# Shaping a minibinder against the toxin Doc

An arginine projects from a helix of the bacterial toxin Doc, our target, placing a positive charge between an alanine-rich hydrophobic surface and a loop with exposed backbone. We follow a 65-residue minibinder that spans this site.

Target sequence: MIQYLTQAEVLFIHRAALAANGGLPGLRDVALLDSAVAQPRMSFGGRDLYPTVIEKAASLGFSLMNNHPFVDGNKRVGWAAMRTFLLLNDVPLRFLTEDGVRIALAIAAGQTSREELVEWITTHVLV

Starting binder: MSALEEFFEFAIKLLKKSKNPREAIIKVVMFVIFNRDAGDDDDDEDEEEIEIALKYFVKKIKKIQ

The structures and the changes in binding are all computed, and none has been checked by experiment.

Binder helix 2 lays I26, V29, M30, I33 and F34 against the target helices bearing F12, A16, A80 and that arginine, R83. Binder helix 3 follows the target loop around P92 and offers E51 to the arginine. Each step mutates the working design, meaning the best binder so far, and is judged against it.

## 1. E48L+E51Q

If E48L+E51Q is applied to helix 3, binding is predicted to stay flat. Binder L48 keeps target R94 but loses L126. Binder Q51 gives up glutamate's salt bridge to target R83 and hydrogen bond to the L93 backbone, and only grazes the loop. The contacts do not explain why these losses cost so little. We keep the starting design.

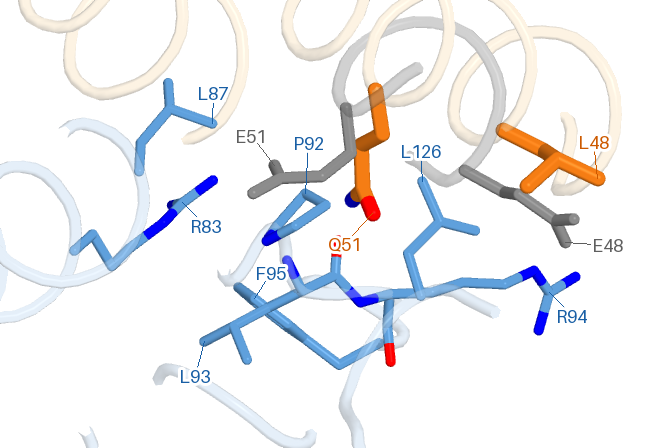
E48L+E51Q, with old side chains in gray, new ones in orange and target residues, including R83, L93 and R94, in blue. Only one of the repeated predictions is pictured each time, with dashes for its possible hydrogen bonds; a bond that most other predictions lack is treated as absent in the text.

## 2. R22A+K62G

Per the model, R22A+K62G probably impairs recognition of the target. In helix 2, binder R22 pairs with target E9 and hydrogen-bonds to Q3 and the Y4 backbone. In helix 3, binder K62 engages target D90 and the L88 backbone. Alanine and glycine cannot replace these side-chain bonds, but the variant has no reliable placement, and we cannot divide the blame.

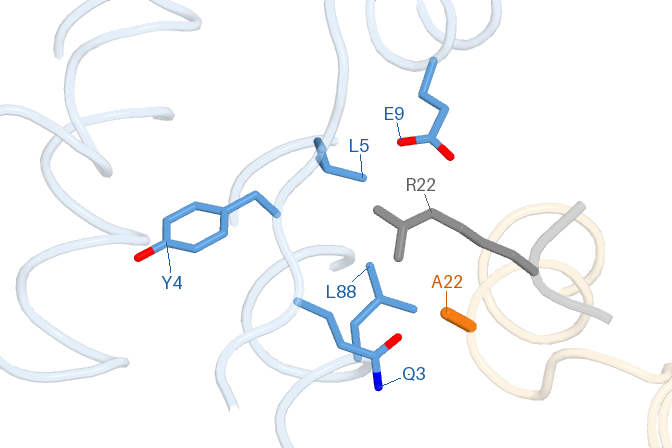
R22A beside target Q3, Y4 and E9.

## 3. F34I+E51R

The F34I+E51R variant shows poorer predicted binding. Binder F34, in helix 2, covers target A16, A17, A20 and A80, and isoleucine has less reach. Arginine at binder position 51 would bring a positive charge toward target R83. Either could hurt, though the modelled complex is too uncertain to show how.

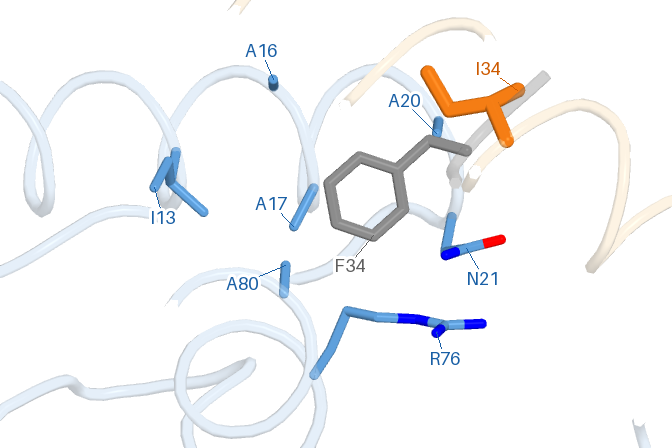
F34I near target A16, A17, A20 and A80.

## 4. R22K+I33F

If R22K+I33F is applied to helix 2, binding is expected to go up. Binder K22 loses the bond to target Q3, keeps those to E9 and Y4, and adds contact with L88. Binder F33 retains target A80 and R83 and, in this structure, reaches L87.

Further along, binder E45 and E47 form backbone-to-backbone hydrogen bonds with target T97 and F95, respectively, and binder D46 meets target L96. The larger ring may seat the binder better, but neither mutation is tested alone. Both enter the working design.

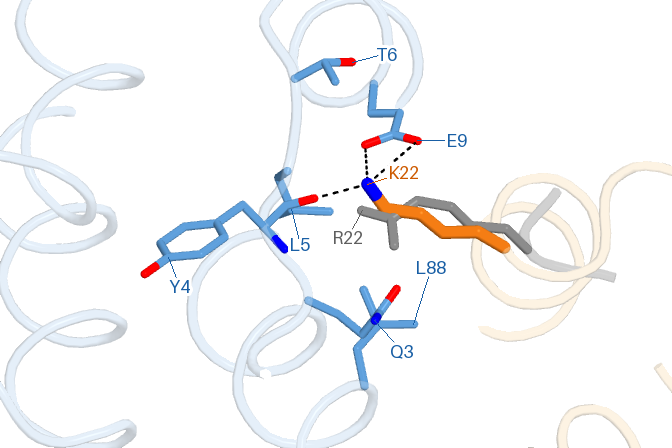
R22K with target Y4, E9 and L88.

## 5. K22E+M30A

According to the model, K22E+M30A probably impairs recognition severely, and no dependable arrangement of the complex emerges. Glutamate at binder position 22 would face target E9 with a like charge, where lysine makes a salt bridge. Alanine would leave empty much of the space binder M30 fills among target F12, I13, A16 and A80. Repulsion and a cavity may both contribute.

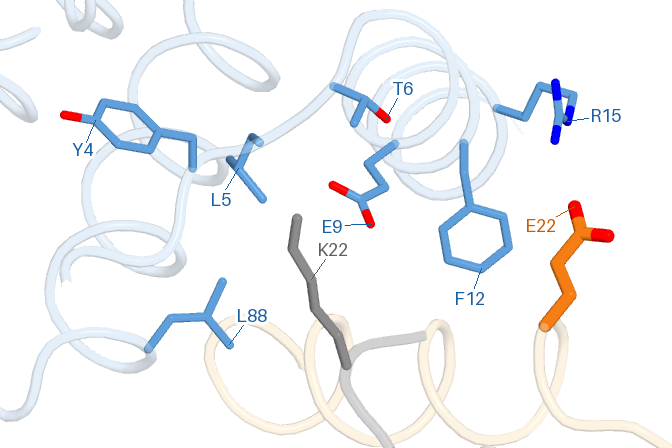
K22E, laid onto the earlier design's pose, near target Y4, E9 and F12.

## 6. K55H

The K55H variant shows better computed binding and becomes the working design. This helix 3 position rests against target P92 both before and after, so the contacts offer no clear cause. A compact ring may fit against proline better than a flexible lysine does.

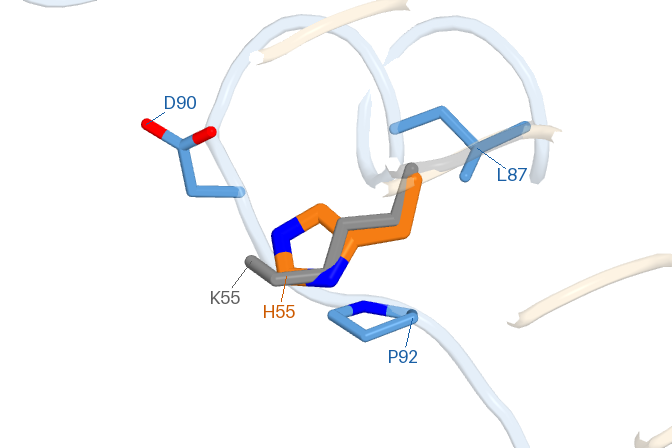
K55H beside target L87, D90 and P92.

## 7. F34L+K62Q

If we introduce F34L+K62Q, predicted binding stays level, and the working design stands. Binder L34 loses target A80 but still covers A16, A17 and A20. Binder Q62 keeps the hydrogen bond to the target L88 backbone without the D90 salt bridge. Binder E47 also loses its bridge to target R83. Leucine seems adequate for the alanine patch, and neither bridge appears essential here.

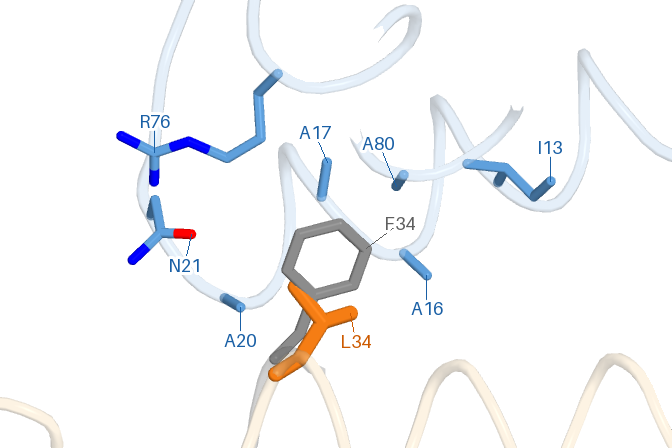
F34L with target A16, A17, A20 and A80.

## 8. I25L+F33Q

Per the model, I25L+F33Q probably weakens recognition. Both lie in helix 2. Binder L25 meets target L88 just as isoleucine does, whereas binder Q33 keeps target R83 but loses A80. Elsewhere, binder K22 leaves target L88, and binder E47 loses its salt bridge. A polar amide plausibly suits this surface less than a phenyl ring, although its effect is not isolated.

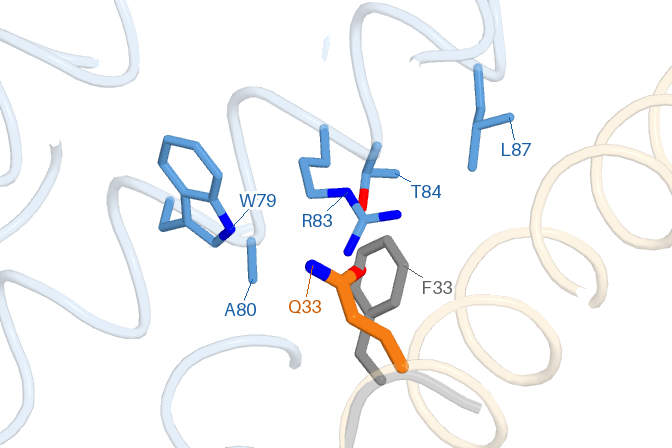
F33Q among target A80, R83, T84 and L87.

## 9. E48S+H55F

The E48S+H55F variant shows essentially unchanged binding in the model and is set aside. The short binder S48 only brushes target R94 and L126, on which glutamate rests. Binder F55 keeps target P92 and adds D90. Another ring thus seems acceptable there, unless a gain at one position hides a loss at the other.

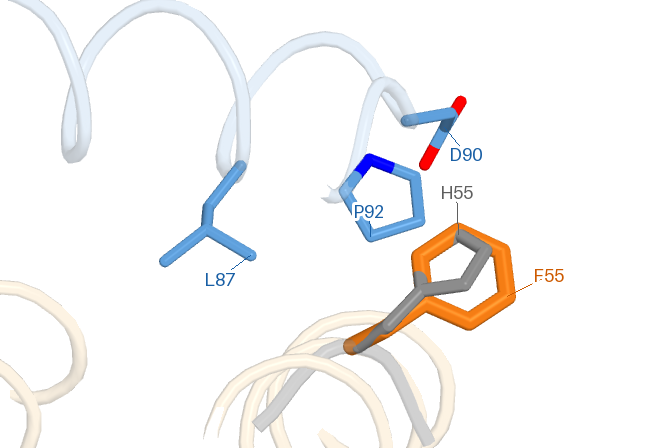
H55F next to target L87, D90 and P92.

## 10. E47F

If E47F is applied to helix 3, binding is predicted to go down. Binder E47 forms a salt bridge with target R83 and a hydrogen bond with T97. Phenylalanine lies against target R83 and F95, but its ring can make neither bond. This lone mutation suggests that hydrophobic contact is a poor substitute for glutamate's combined polar interactions.

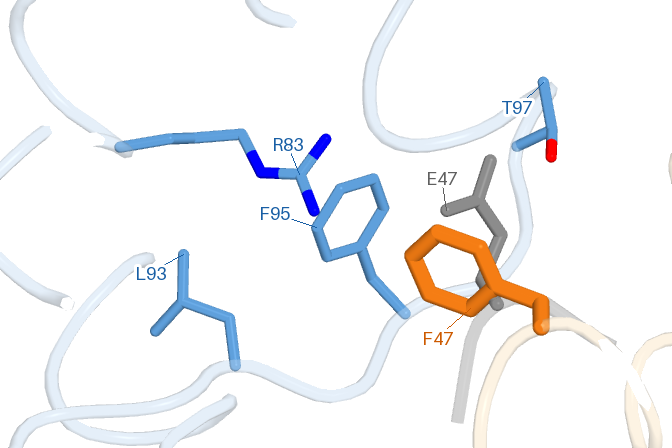
E47F with target R83, F95 and T97.

## 11. F34K

The model indicates that F34K probably impairs recognition. Of the target alanines beneath binder F34, lysine touches only A20, and binder E47 loses its bridge to target R83. Alanine methyl groups offer a charge no partner. Since leucine is tolerated in step 7, we infer that this position needs hydrophobic coverage more than aromaticity.

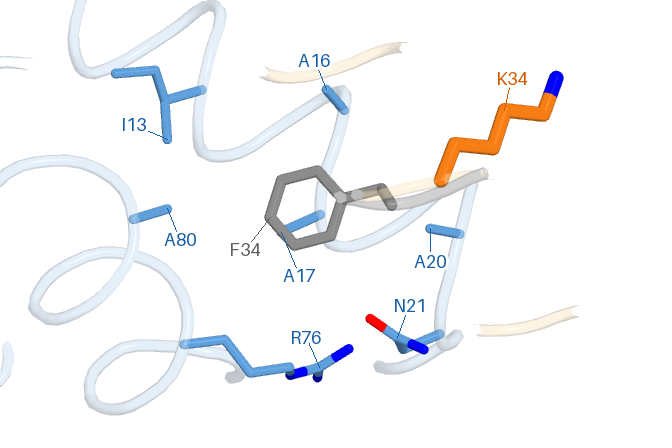
F34K near target A16, A17, A20 and A80.

## 12. I52Y

The I52Y variant shows about the same predicted binding, so isoleucine stays. Either side chain at this helix 3 position leans on target L126. Tyrosine's ring and hydroxyl find no additional partner, which may be why the extra bulk brings nothing.

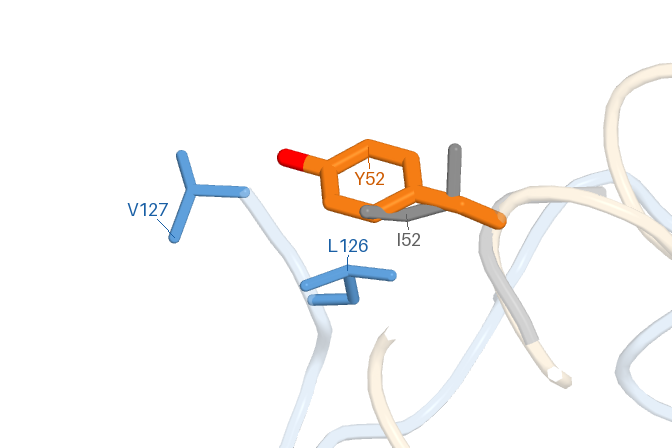
I52Y beside target L126 and V127.

## 13. F8L+E23L

If F8L+E23L is applied, binding is expected to rise, and we carry both forward. Neither binder position 8, in helix 1, nor 23, in helix 2, touches the target consistently before or after. Binder I26 gains target I13, while binder V29 and E51 lose target L87 and P92, respectively. The helices may settle differently, but direct contacts do not explain the gain.

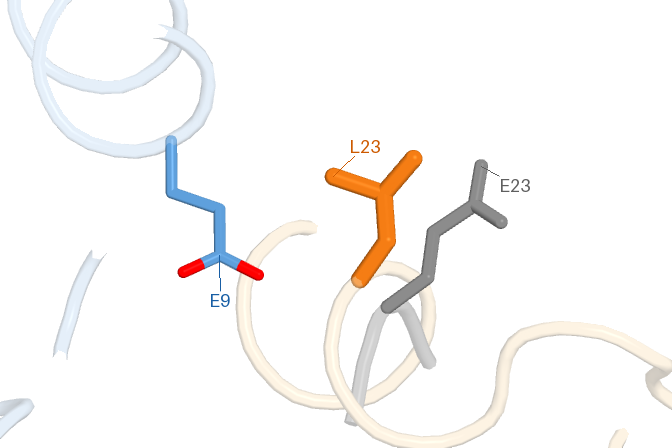
E23L with target E9.

## 14. F34K+E51I

Per the model, F34K+E51I probably harms recognition. Binder K34 again reaches only A20 of the target's alanine patch. Binder I51 touches target P92 and L126 but forfeits the bonds to R83 and the L93 backbone. Because F34K is unfavorable alone, we cannot tell whether E51I adds to the cost.

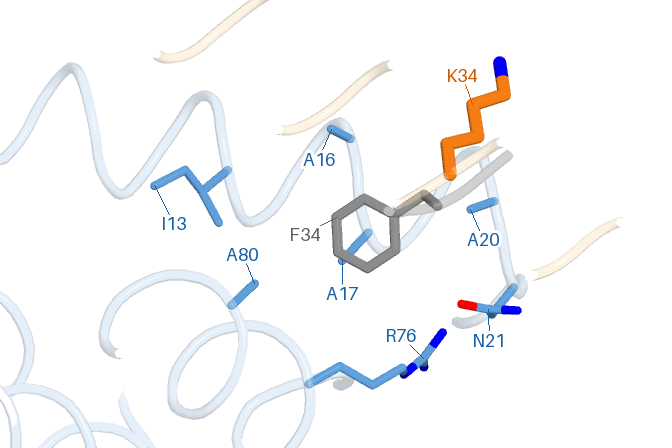
F34K with target A16, A17, A20 and A80.

## 15. K27Y+F33Q

The K27Y+F33Q variant shows poorer modelled binding. In helix 2, binder Y27 lies against target F12, as lysine does. Binder Q33 again loses target A80 while keeping R83. F33Q now accompanies a decline alongside two different partners, making it the likelier cause without proving it.

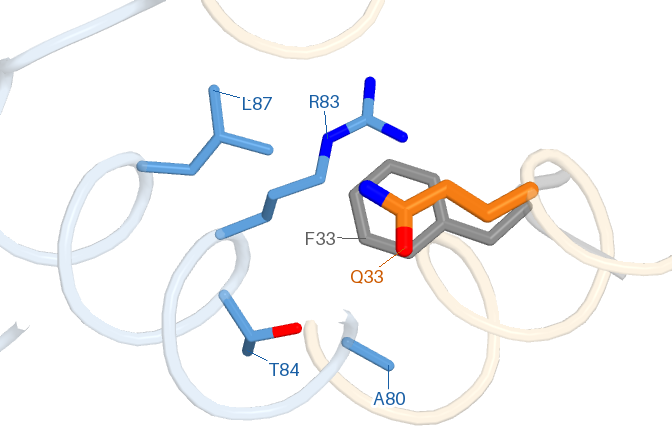
F33Q near target A80, R83, T84 and L87.

## 16. A38N+I52R

If we apply A38N+I52R, predicted binding goes up, and both join the working design. Binder position 38, in a loop, has no lasting target contact as either residue, and binder R52 rests on target L126 as isoleucine does. Target D90 gains contact with binder H55 and loses its bridge to binder K62. More polar side chains may suit these positions, but the contacts leave the cause open.

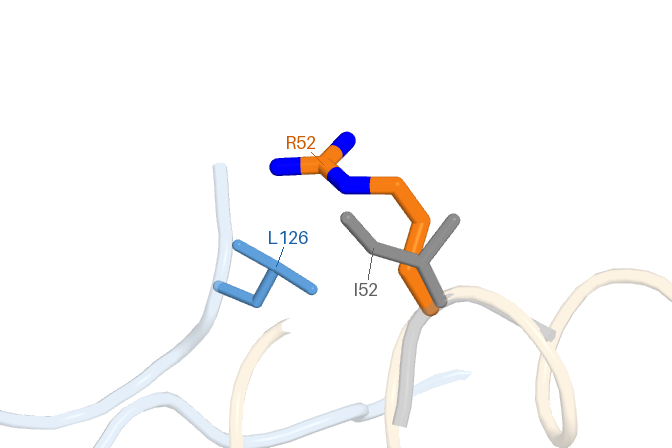
I52R against target L126.

## 17. I25L+E48K

By the model's estimate, I25L+E48K probably leaves recognition intact, and neither is kept. Binder L25 still meets target L88, and binder K48 still meets target R94 and L126. Elsewhere, binder K62 regains target D90 while binder I26 loses target L5 and F12. Tolerance of a reversal suggests that charge matters little at binder position 48.

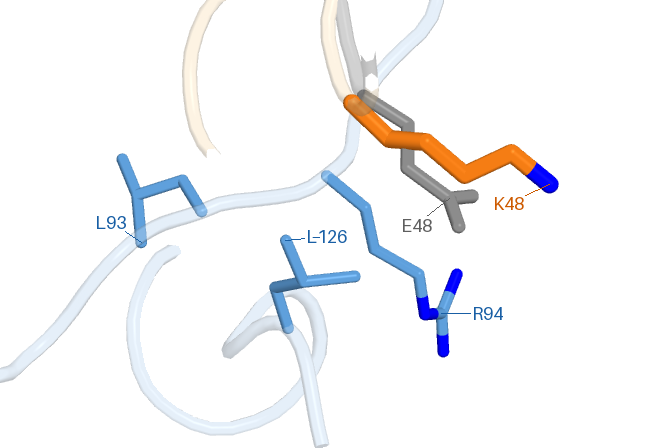
E48K beside target L93, R94 and L126.

## 18. M30L+E51I

The M30L+E51I variant shows weaker predicted binding and is dropped. Binder L30 keeps target F12 and I13 but misses A16 and A80, perhaps because it lacks methionine's reach. Binder I51 again loses the bonds to target R83 and L93, and binder I26 loses target L5, F12 and I13. Either mutation could be responsible.

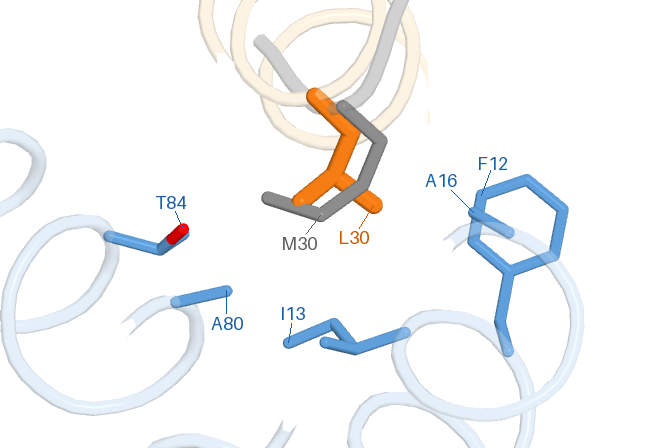
M30L among target F12, I13, A16 and A80.

## What Doc wants from a binder

The best design comes from step 16. It carries F8L+R22K+E23L+I33F+A38N+I52R+K55H and is predicted to bind far better than the start, with a confidently modelled interface.

Final binder: MSALEEFLEFAIKLLKKSKNPKLAIIKVVMFVFFNRDNGDDDDDEDEEEIERALHYFVKKIKKIQ

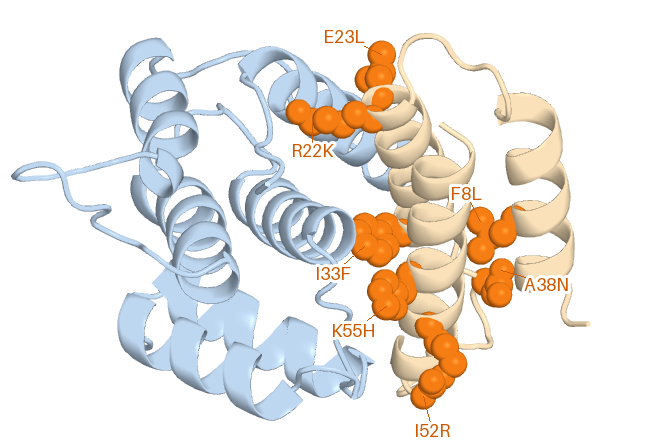
The final complex, with the target pale blue, the binder pale orange and side chains that differ from the start as orange spheres.

The predictions favor a hydrophobic face on binder helix 2: I26 against target F12 and I13, a long M30 reaching target A16 and A80, F33 over target A80 and R83, and phenylalanine or leucine at binder position 34 on the alanine patch. A positive side chain at binder position 22 borders this face, pairing with target E9.

On helix 3, they favor binder E47 beside target R83 and T97, with backbone pairing to the target nearby, and a ring such as histidine at binder position 55 against target P92. Binder E51 also engages target R83, although glutamine is tolerated in one pairing. Binder positions 48 and 52 accept varied side chains.

The predictions argue most directly against lysine at binder position 34 and phenylalanine at 47. Paired mutations also caution against glutamine at binder position 33, shorter side chains at 30, losing the positive charge at 22, and isoleucine or arginine at 51.